# Tuning a nanobody against a cupin domain

The target is a cupin domain-containing protein from Myxococcia.

Target sequence (possibly a single domain): MTRPPPRPTIPTGDEFHVPGARVYAGPLGPAIHKRAEAMARVVYNAVHENRAFDEGDDRRGHGRDHATWVFSEEPGLEEGLFHGGLELMIDARLEPGAAIGLHRHVVTEEVYYVLEGQLSMTTVLADGREFRATLRPGDAHGVRLGEAHYGRAGAEGCRFLAVGFRSRGAGGR

Starting nanobody, numbered sequentially: QVQLQESGGGLVQAGGSLRLSCAVSGINVRISITYWYRQAPGKQRELVAIIGRFGRTKYADSAKGRFTISRDNTKNTVYLQMDNLKPEDTAVYYCNARFFGGEYWGQGTQVTVSS

Computed backbone of the complex, before any changes:
Amino acid sequence: MTRPPPRPTIPTGDEFHVPGARVYAGPLGPAIHKRAEAMARVVYNAVHENRAFDEGDDRRGHGRDHATWVFSEEPGLEEGLFHGGLELMIDARLEPGAAIGLHRHVVTEEVYYVLEGQLSMTTVLADGREFRATLRPGDAHGVRLGEAHYGRAGAEGCRFLAVGFRSRGAGGR
Amino acid sequence: QVQLQESGGGLVQAGGSLRLSCAVSGINVRISITYWYRQAPGKQRELVAIIGRFGRTKYADSAKGRFTISRDNTKNTVYLQMDNLKPEDTAVYYCNARFFGGEYWGQGTQVTVSS
């Protein structure tokens, strides 16, 4: 079964749908506000595709992710929205059984917060130990520098919030 | 696992054109931020062009109007089209990709522009 497409077609580049763009709205005075309509929506196939693994292996990644980019810092392009190290915030909706492929964090750390469905996450520590958990709504997952992780959505998919940030000592531009 | 391989460099006369390629394996260029940098002998590495996750582009002043960065998601490749080349464009050109938690560099390709 196919899930419905994202809401309206995401415009190419020229509207306030680009992550990180400021939209001032509301009675609270000047602040960073971003309406849902201004957020870029993209459908990714095989997020974090890792071709070291065969098709069908969750570590390769497979299936679709409907991503709403709440914020995106793009170093050199659109950056400095915040003084802190926030790099991305994504409202991610994995289709049933979709998998995020195995990947290692060397410049950012991430936190996932599950909103709907289930997400099975495996984390590989720098020393090679593996930890697995099935996350339900209200559960959280984190990955630190030097760690790798992959995951798979349950039979009803998974919606989760991903927050990525640069860690102390990361040198990326 | 992740590899970025530049190609397309070489010797070219001033006023000529080259297209550099950055072939990417192990990550998806569509969800990456990709940069072209260059470094001339004895100089600091400098940014040339950027293509963002959503297709927006930005160029250094020295490249604006002559260079075009583009992406072919089917081939998982990022290009730098360089037109109206000048001797001062002579450098090793590097691609660099930022992919969520990772950052990756290619080995570079030499571009030499003769007068």
């Amino acid at each position: 079964m196919t899930r419905p497409p994202p809401r309206p077609t995401i415009p190419t580049g020229d509207e306030f749908h680009v992550p990180g763009a400021r939209v001032y709205a509301g009675p609270l005075g000047p602040a960073i506000h971003k309406r849902a309509e201004a957020m870029a929506r993209v459908v990714y196939n095989a997020v974090h595709e890792n071709r070291a693994f065969d098709e069908g292996d969750d570590r390769r990644g497979h299936g679709r992710d409907h991503a709403t980019w709440v914020f995106s810092e793009e170093p050199g392009l659109e950056e400095g929205l915040f003084h802190g190290g926030l790099e991305l915030m994504i409202d991610a909706r994995l289709e049933p059984g979709a998998a995020i492929g195995l990947h290692r964090h060397v410049v950012t750390e991430e936190v996932y917060y599950v909103l709907e469905g289930q997400l099975s996450m495996t984390t590989v520590l720098a020393d090679g130990r593996e930890f697995r958990a099935t996350l339900r709504p209200g559960d959280a997952h984190g990955v630190r520098l030097g760690e790798a992780h992959y995951g798979r959505a349950g039979a009803e998919g998974c919606r989760f919030l991903a927050v990525g940030f640069r860690s102390r000592g990361a040198g990326g531009r | 696992q992740v590899q970025l391989q530049e190609s397309g460099g070489g010797l070219v006369q001033a006023g000529g054109s080259l297209r550099l390629s950055c072939a990417v394996s192990g990550i998806n260029v569509r969800i990456s931020i990709t940069y072209w940098y260059r470094q001339a002998p004895g100089k600091q590495r400098e940014l040339v062009a950027i293509i963002g996750r959503f297709g927006r582009t930005k160029y250094a002043d020295s490249a604006k109007g002559r260079f075009t960065i583009s992406r072919d998601n089917t081939k998982n490749t990022v290009y730098l089209q360089m037109d109206n080349l000048k001797p001062e464009d002579t450098a090793v050109y590097y691609c660099n990709a930022r992919f969520f938690g990772g950052e990756y560099w290619g080995q570079g390709t030499q571009v030499t522009v003769s007068s």

All structures and binding outcomes here come from computation, and none from measurement.

## 1. I50->T

In the nanobody's CDR2, I50 rested against the target's loop residues G76 and L77. With threonine there, the mutant ranked worse, and the starting design remained the parent sequence. No reliable binding pose emerged, so new contacts could not be read. A smaller, more polar side chain may have covered the leucine less well.

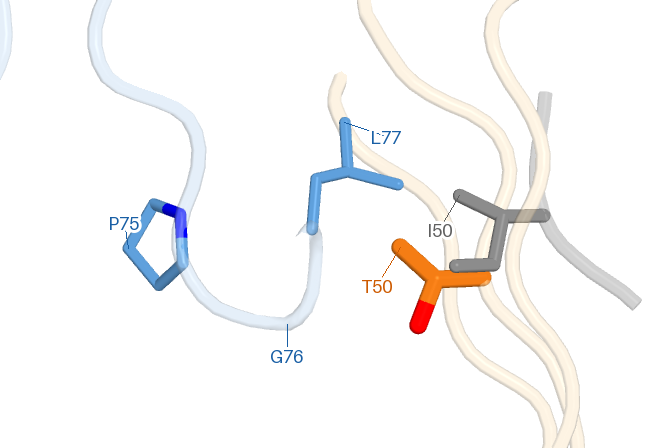
I50->T near target P75, G76 and L77, with the old side chain gray, the new one orange and target residues blue. Only one of the repeated predictions is pictured each time, with dashes for its possible hydrogen bonds; the text goes by what most predictions agree on, which may be fewer bonds.

## 2. N28->D

N28, in CDR1, only grazed target N45. Predicted affinity rose with aspartate, and this mutant became the parent sequence.

D28 itself merely brushed the target stretch from A46 to E49. However, nearby binder R30 gained a salt bridge to target D14, contact with Y44 and a hydrogen bond to the N45 backbone, while binder Y35 lost its packing against target P75. The benefit was probably indirect, through the way CDR1 settled.

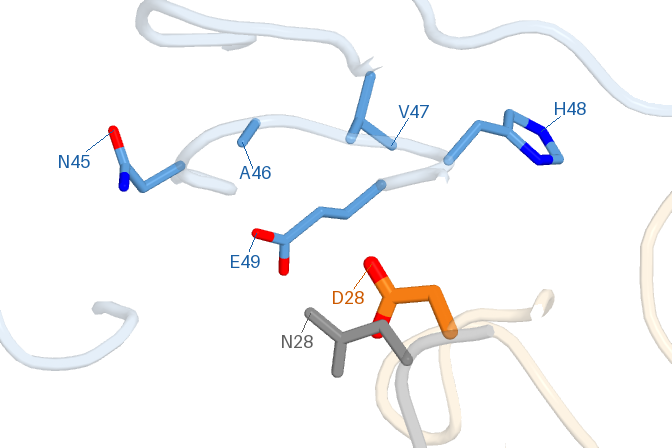
N28->D beside target residues N45 through E49.

## 3. I27->P and I31->M

Both changes lay in CDR1, where I27 had no consistent partner and I31 leaned on target Y44 and H48. The modelled interface improved, and both were carried forward.

P27 now met target H48, and M31 kept the isoleucine's partners. Binder Q1 gained a backbone hydrogen bond to target N50, D28 reached target Y44, and R30 traded its bonds to the target backbone at N45 and A46 for one at V43. Binder F99 left H48. Proline restricts the backbone and may have steadied the loop, though this mutant could not separate the two changes.

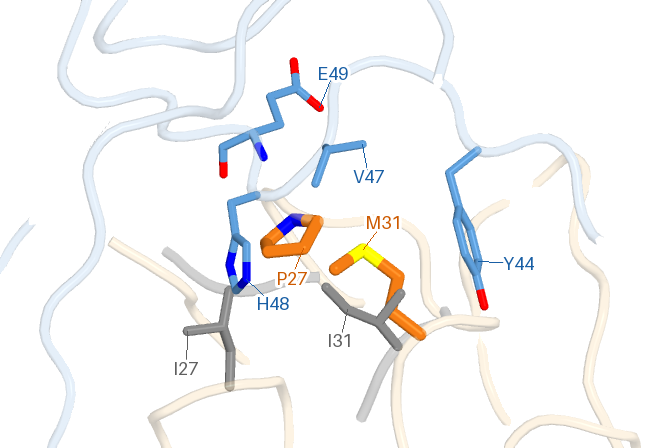
I27->P and I31->M with target Y44, V47, H48 and E49.

## 4. R53->K

R53, in CDR2, lay against target W69, formed a salt bridge with E87, and hydrogen-bonded to S72, the E73 backbone and, through its own backbone, E74. The lysine mutant was expected to be a weaker binder and was set aside.

K53 kept the links to target W69, S72 and E74 but lost E73 and E87. Charge alone was apparently insufficient: arginine's broad guanidinium group can bridge several acceptors that lysine's single amine struggles to reach together.

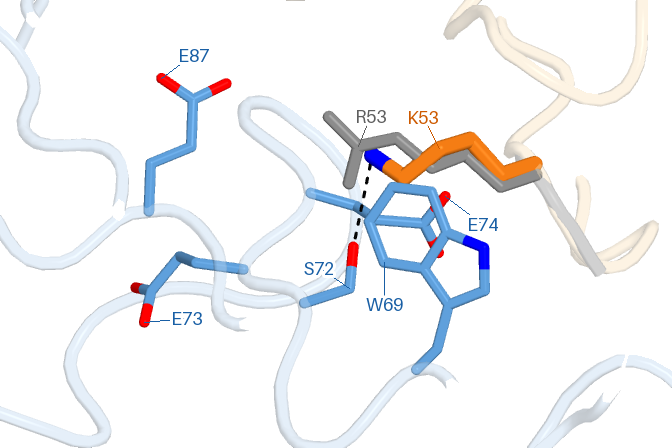
R53->K among target W69, S72, E73, E74 and E87.

## 5. F100->I

The CDR3 residue F100 sat against a largely hydrophobic patch of target H48, W69, L88 and I90. Isoleucine was predicted to stabilize the complex and joined the parent sequence.

I100 retained all of those partners except I90. Losing a contact does not explain a gain, but a compact, branched side chain may have fitted the patch more comfortably than a ring.

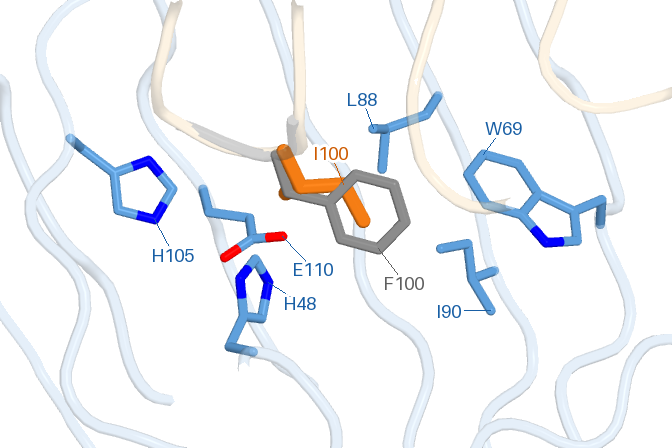
F100->I with target H48, W69, L88 and I90.

## 6. G101->L and Y104->P

In CDR3, the backbone of G101 hydrogen-bonded to target V106, V107 and T108, while Y104 just skimmed target R104. Predicted affinity fell, so neither change was kept.

L101 touched target H48 and H103 but gave up glycine's hydrogen bonds, and P104 had no lasting contact. Binder I100 also lost target W69. A side chain at 101 may have hindered the close approach of the two backbones, although the proline could also have distorted CDR3.

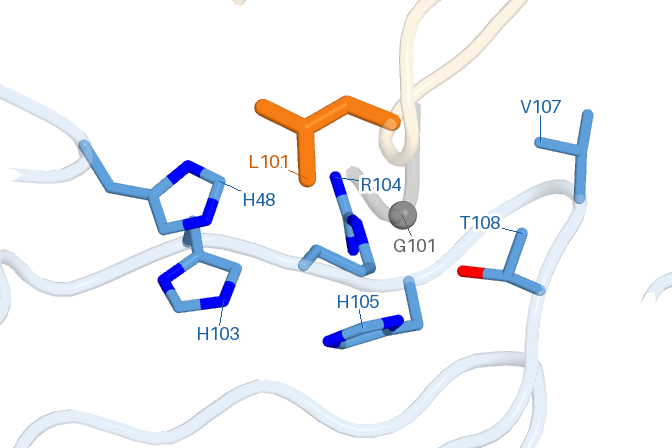
G101->L near target H48, H103, V107 and T108.

## 7. R30->Y

R30, in CDR1, contacted target V42 and hydrogen-bonded to the backbone of V43. Tyrosine ranked far worse, and arginine stayed.

Y30 lay against target D14 and V42 without the V43 bond. The binder's Q1, D28 and R53 also lost their links to target N50, Y44 and E73, respectively. A rigid ring seemed a poor substitute for a long, flexible hydrogen-bond donor.

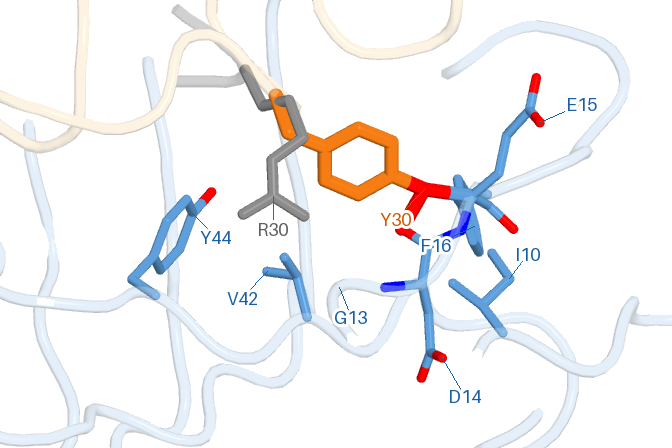
R30->Y near target D14, V42 and Y44.

## 8. R98->K

R98, in CDR3, touched target P75 and V107 and formed a salt bridge with E87, despite the positive charge of target R166 nearby. The modelled interface deteriorated with lysine, leaving the parent sequence unchanged.

K98 paired with target E73 instead of E87, lost the P75 and V107 contacts, and remained close to R166. It likely kept the repulsion while giving up arginine's better fit.

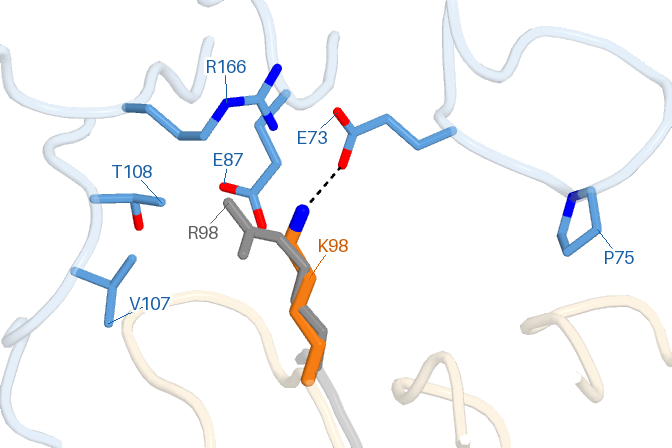
R98->K with target E73, P75, E87, V107 and R166.

## 9. R53->H

Histidine replaced the CDR2 arginine that linked target W69, S72, E73, E74 and E87. This mutant was expected to be a much weaker binder and was dropped.

H53 held only the W69 contact and the backbone bond to E74, and binder I100 lost target H48. Being shorter and mostly uncharged, histidine probably preserved even less of this polar network than lysine had.

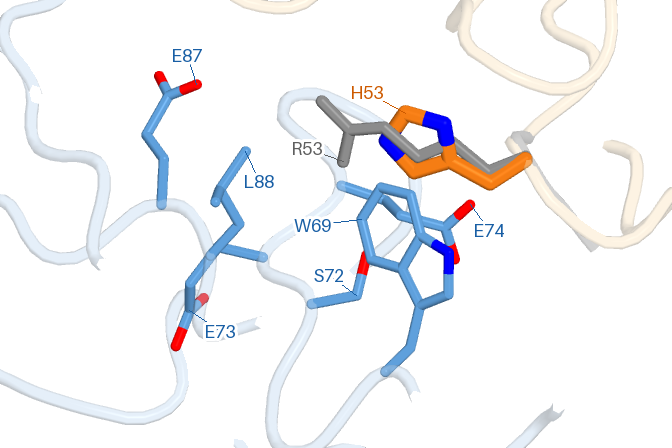
R53->H among target W69, S72, E73, E74 and E87.

## 10. G26->R and R98->N

G26, in CDR1, lightly brushed target E49 and R51, while R98 bridged to target E87 and touched P75 and V107. Predicted affinity fell sharply, and both changes were discarded.

R26 reached target E49, N50 and R51, bringing two positive charges together. N98 had only faint contact with target E87 and R166, and binder G101 lost its bond to target V107. The new repulsion, the missing salt bridge or both could have been responsible.

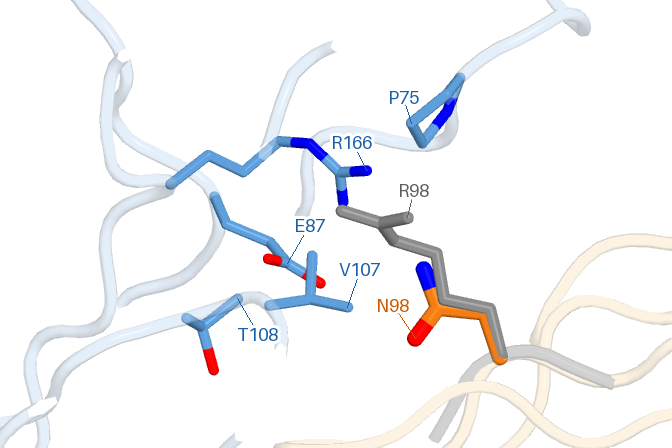
R98->N near target P75, E87, V107 and R166.

## 11. G26->W and I100->M

This mutant altered G26, at the fringe of target E49 and R51, and I100, which nestled against target H48, W69 and L88. It ranked far worse, so the parent sequence stood.

W26 found no regular partner, and M100 kept only H48. New contacts from binder P27 to target A46 and E49, and from binder F99 to H48, did not compensate. Poorer filling of the hydrophobic patch was one plausible cause, and the loss of glycine another.

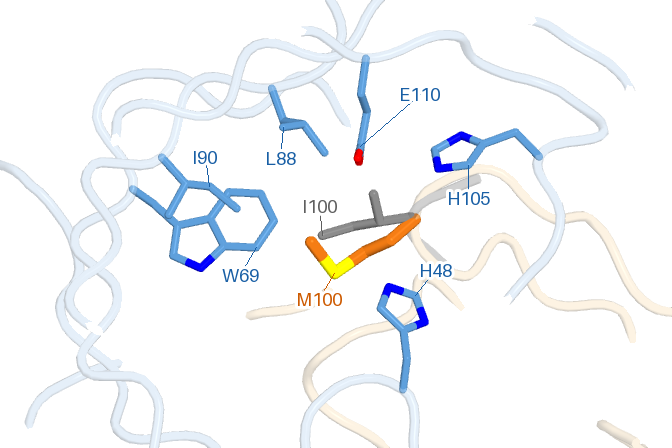
I100->M with target H48, W69, L88 and I90.

## 12. G26->D

Here G26, with its slight contact to target E49 and R51, was changed alone. Aspartate was predicted to destabilize the complex greatly and was not retained.

The nanobody moved to a different pose in which D26 did not consistently touch the target. Binder D28 lost target Y44, and R30 lost its bond to target V43. Positive, aromatic and negative replacements had now all appeared in much poorer mutants, suggesting that CDR1 needed glycine's backbone freedom, though only this mutant isolated the position.

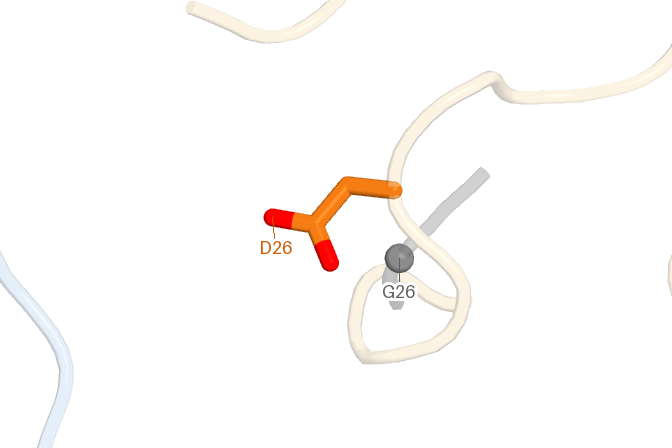
G26->D, with the old binder overlaid on the new pose and no target residue near enough to draw.

## 13. P27->L

P27, in CDR1, rested on target H48. Predicted affinity fell with leucine, and proline was kept.

L27 made no persistent contact with the target, much like the original isoleucine. This single change supported the idea that proline contributed in its own right, perhaps by shaping the loop next to H48.

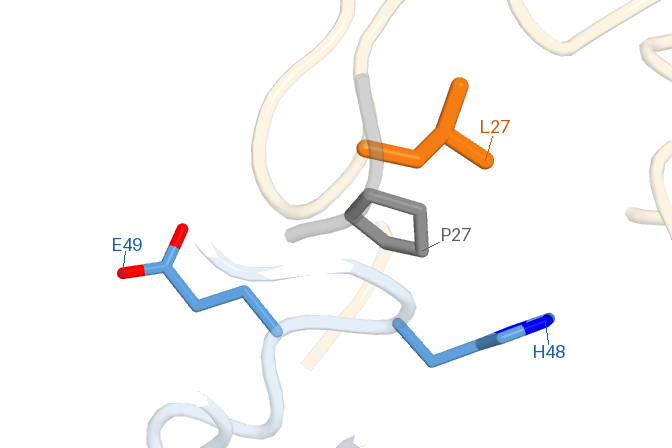
P27->L beside target H48 and E49.

## 14. F54->E

The ring of F54, in CDR2, covered target P19, A40, W69 and S72. With glutamate the modelled interface deteriorated severely, and the change was rejected.

E54 touched only A40, and binder R56 lost target L77. A carboxylate is costly to strip of water and probably gained little in return on this mostly nonpolar surface.

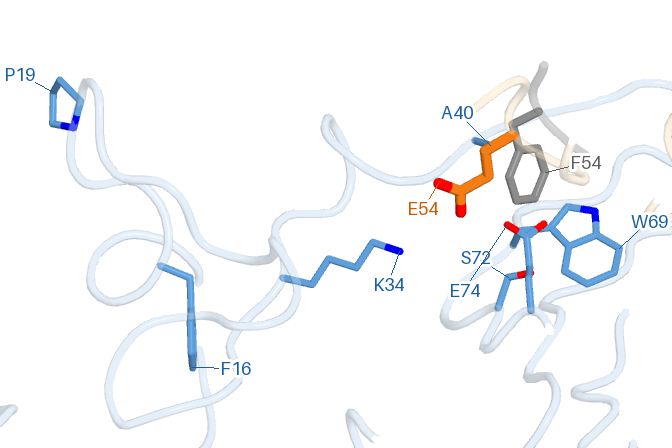
F54->E with target P19, A40, W69 and S72.

## 15. I100->Y

Tyrosine took the place of the CDR3 isoleucine seated against target H48, W69 and L88. The mutant was expected to be a weaker binder, so I100 remained.

Y100 kept those partners and added target I90, reproducing the contacts of the original phenylalanine. Both aromatic residues thus touched more of the patch yet ranked below isoleucine, suggesting that shape mattered more than reach.

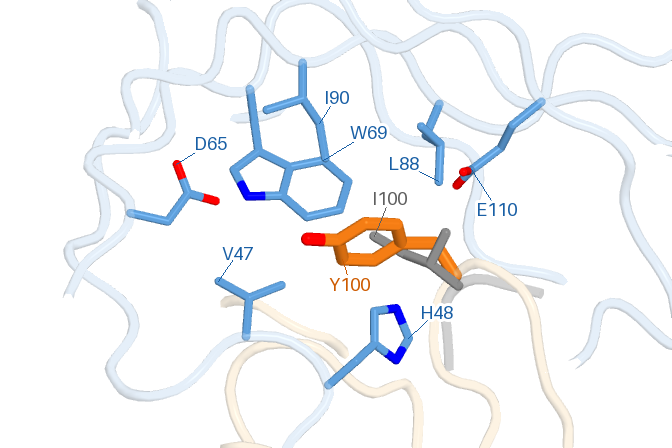
I100->Y with target H48, W69, L88 and I90.

## 16. P27->H and I33->N

Within CDR1, P27 contacted target H48 and I33 lay against target E74. Together the changes ranked far worse, and neither was adopted.

H27 still touched H48 and even hydrogen-bonded to it, while N33 stayed against E74. Binder R30 gained target Y44, and Q1 lost its bond to target N50. These contacts did not account for so large a drop. Losing proline's rigidity or isoleucine's nonpolar surface may have mattered.

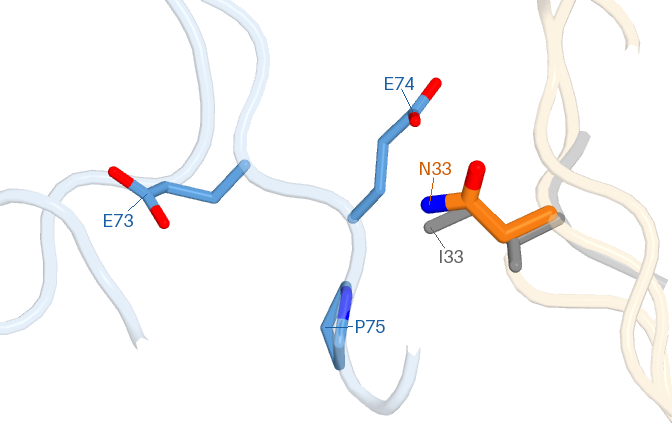
I33->N near target E73, E74 and P75.

## 17. P27->I and G101->S

This mutant restored the original isoleucine in place of P27, the partner of target H48, and replaced G101, which bonded to target V106, V107 and T108. Predicted affinity fell, and the parent sequence was retained.

I27 again lacked a stable partner. S101 touched target H105 and kept the V106 and V107 bonds, while the T108 bond passed to binder I100, which lost H48. Since serine preserved much of the backbone pairing, the missing proline could have explained the decline as readily as the missing glycine.

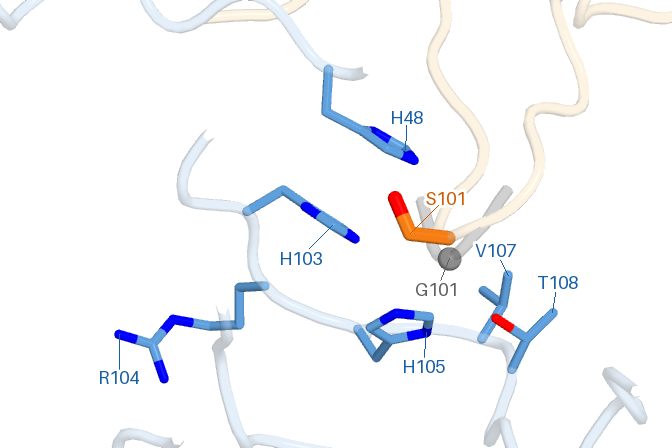
G101->S near target H48, H105, V107 and T108.

## 18. Y35->F and F54->L

Y35, in CDR1, leaned on target P75 and hydrogen-bonded to its backbone, while F54 covered target P19, A40, W69 and S72. The pair was predicted to destabilize the complex and was not carried forward.

Without the hydroxyl, F35 lost the hydrogen bond and scarcely met P75. L54 kept only A40 and W69, and neighboring binder R53 lost its bonds to target S72 and E73. Both changes preserved hydrophobic character but removed something specific, so either could have contributed.

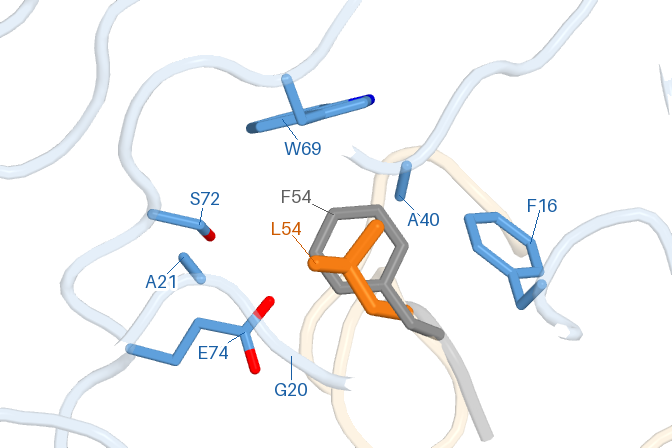
F54->L with target A40, W69, S72 and E74.

## What the predictions favor

The best design came from mutant 5 and combined I27->P, N28->D, I31->M and F100->I. It ranked far better than the start, although its predicted interface was only moderately confident.

Final nanobody: QVQLQESGGGLVQAGGSLRLSCAVSGPDVRMSITYWYRQAPGKQRELVAIIGRFGRTKYADSAKGRFTISRDNTKNTVYLQMDNLKPEDTAVYYCNARFIGGEYWGQGTQVTVSS

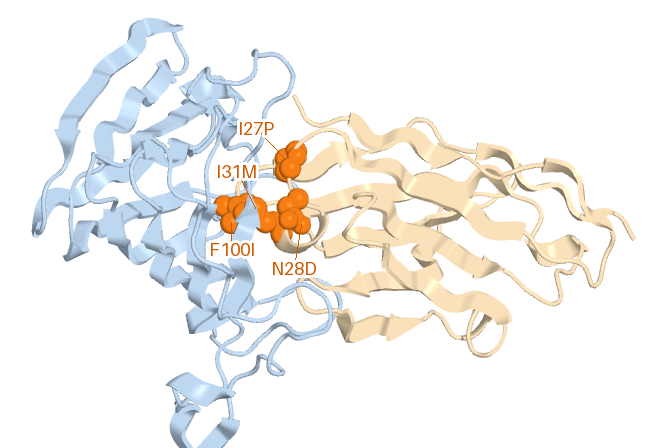
The final complex, with the target pale blue, the binder pale orange and side chains that differ from the start as orange spheres.

The predictions favored arginine at binder positions 53 and 98, both facing target E87, and at 30, where it bonded to the target's V43 backbone. Even lysine fell short at 53 and 98.

The target's nonpolar surfaces were best matched by phenylalanine at binder position 54, over P19, A40 and W69, and by isoleucine at 50, against L77, and at 100, against H48, W69 and L88. Around target Y44 and H48, the preferred CDR1 carried G26, P27 and D28, along with M31, which was never tested alone. Binder Y35 and G101 hydrogen-bonded to target P75 and V106 to T108, respectively, and appeared worth keeping, although the evidence came only from paired changes.

The predictions argued against shortening the key arginines or swapping R30 for a ring, putting polar or charged residues at binder positions 50 and 54, using an aromatic residue at 100, and replacing the glycine and proline at 26 and 27.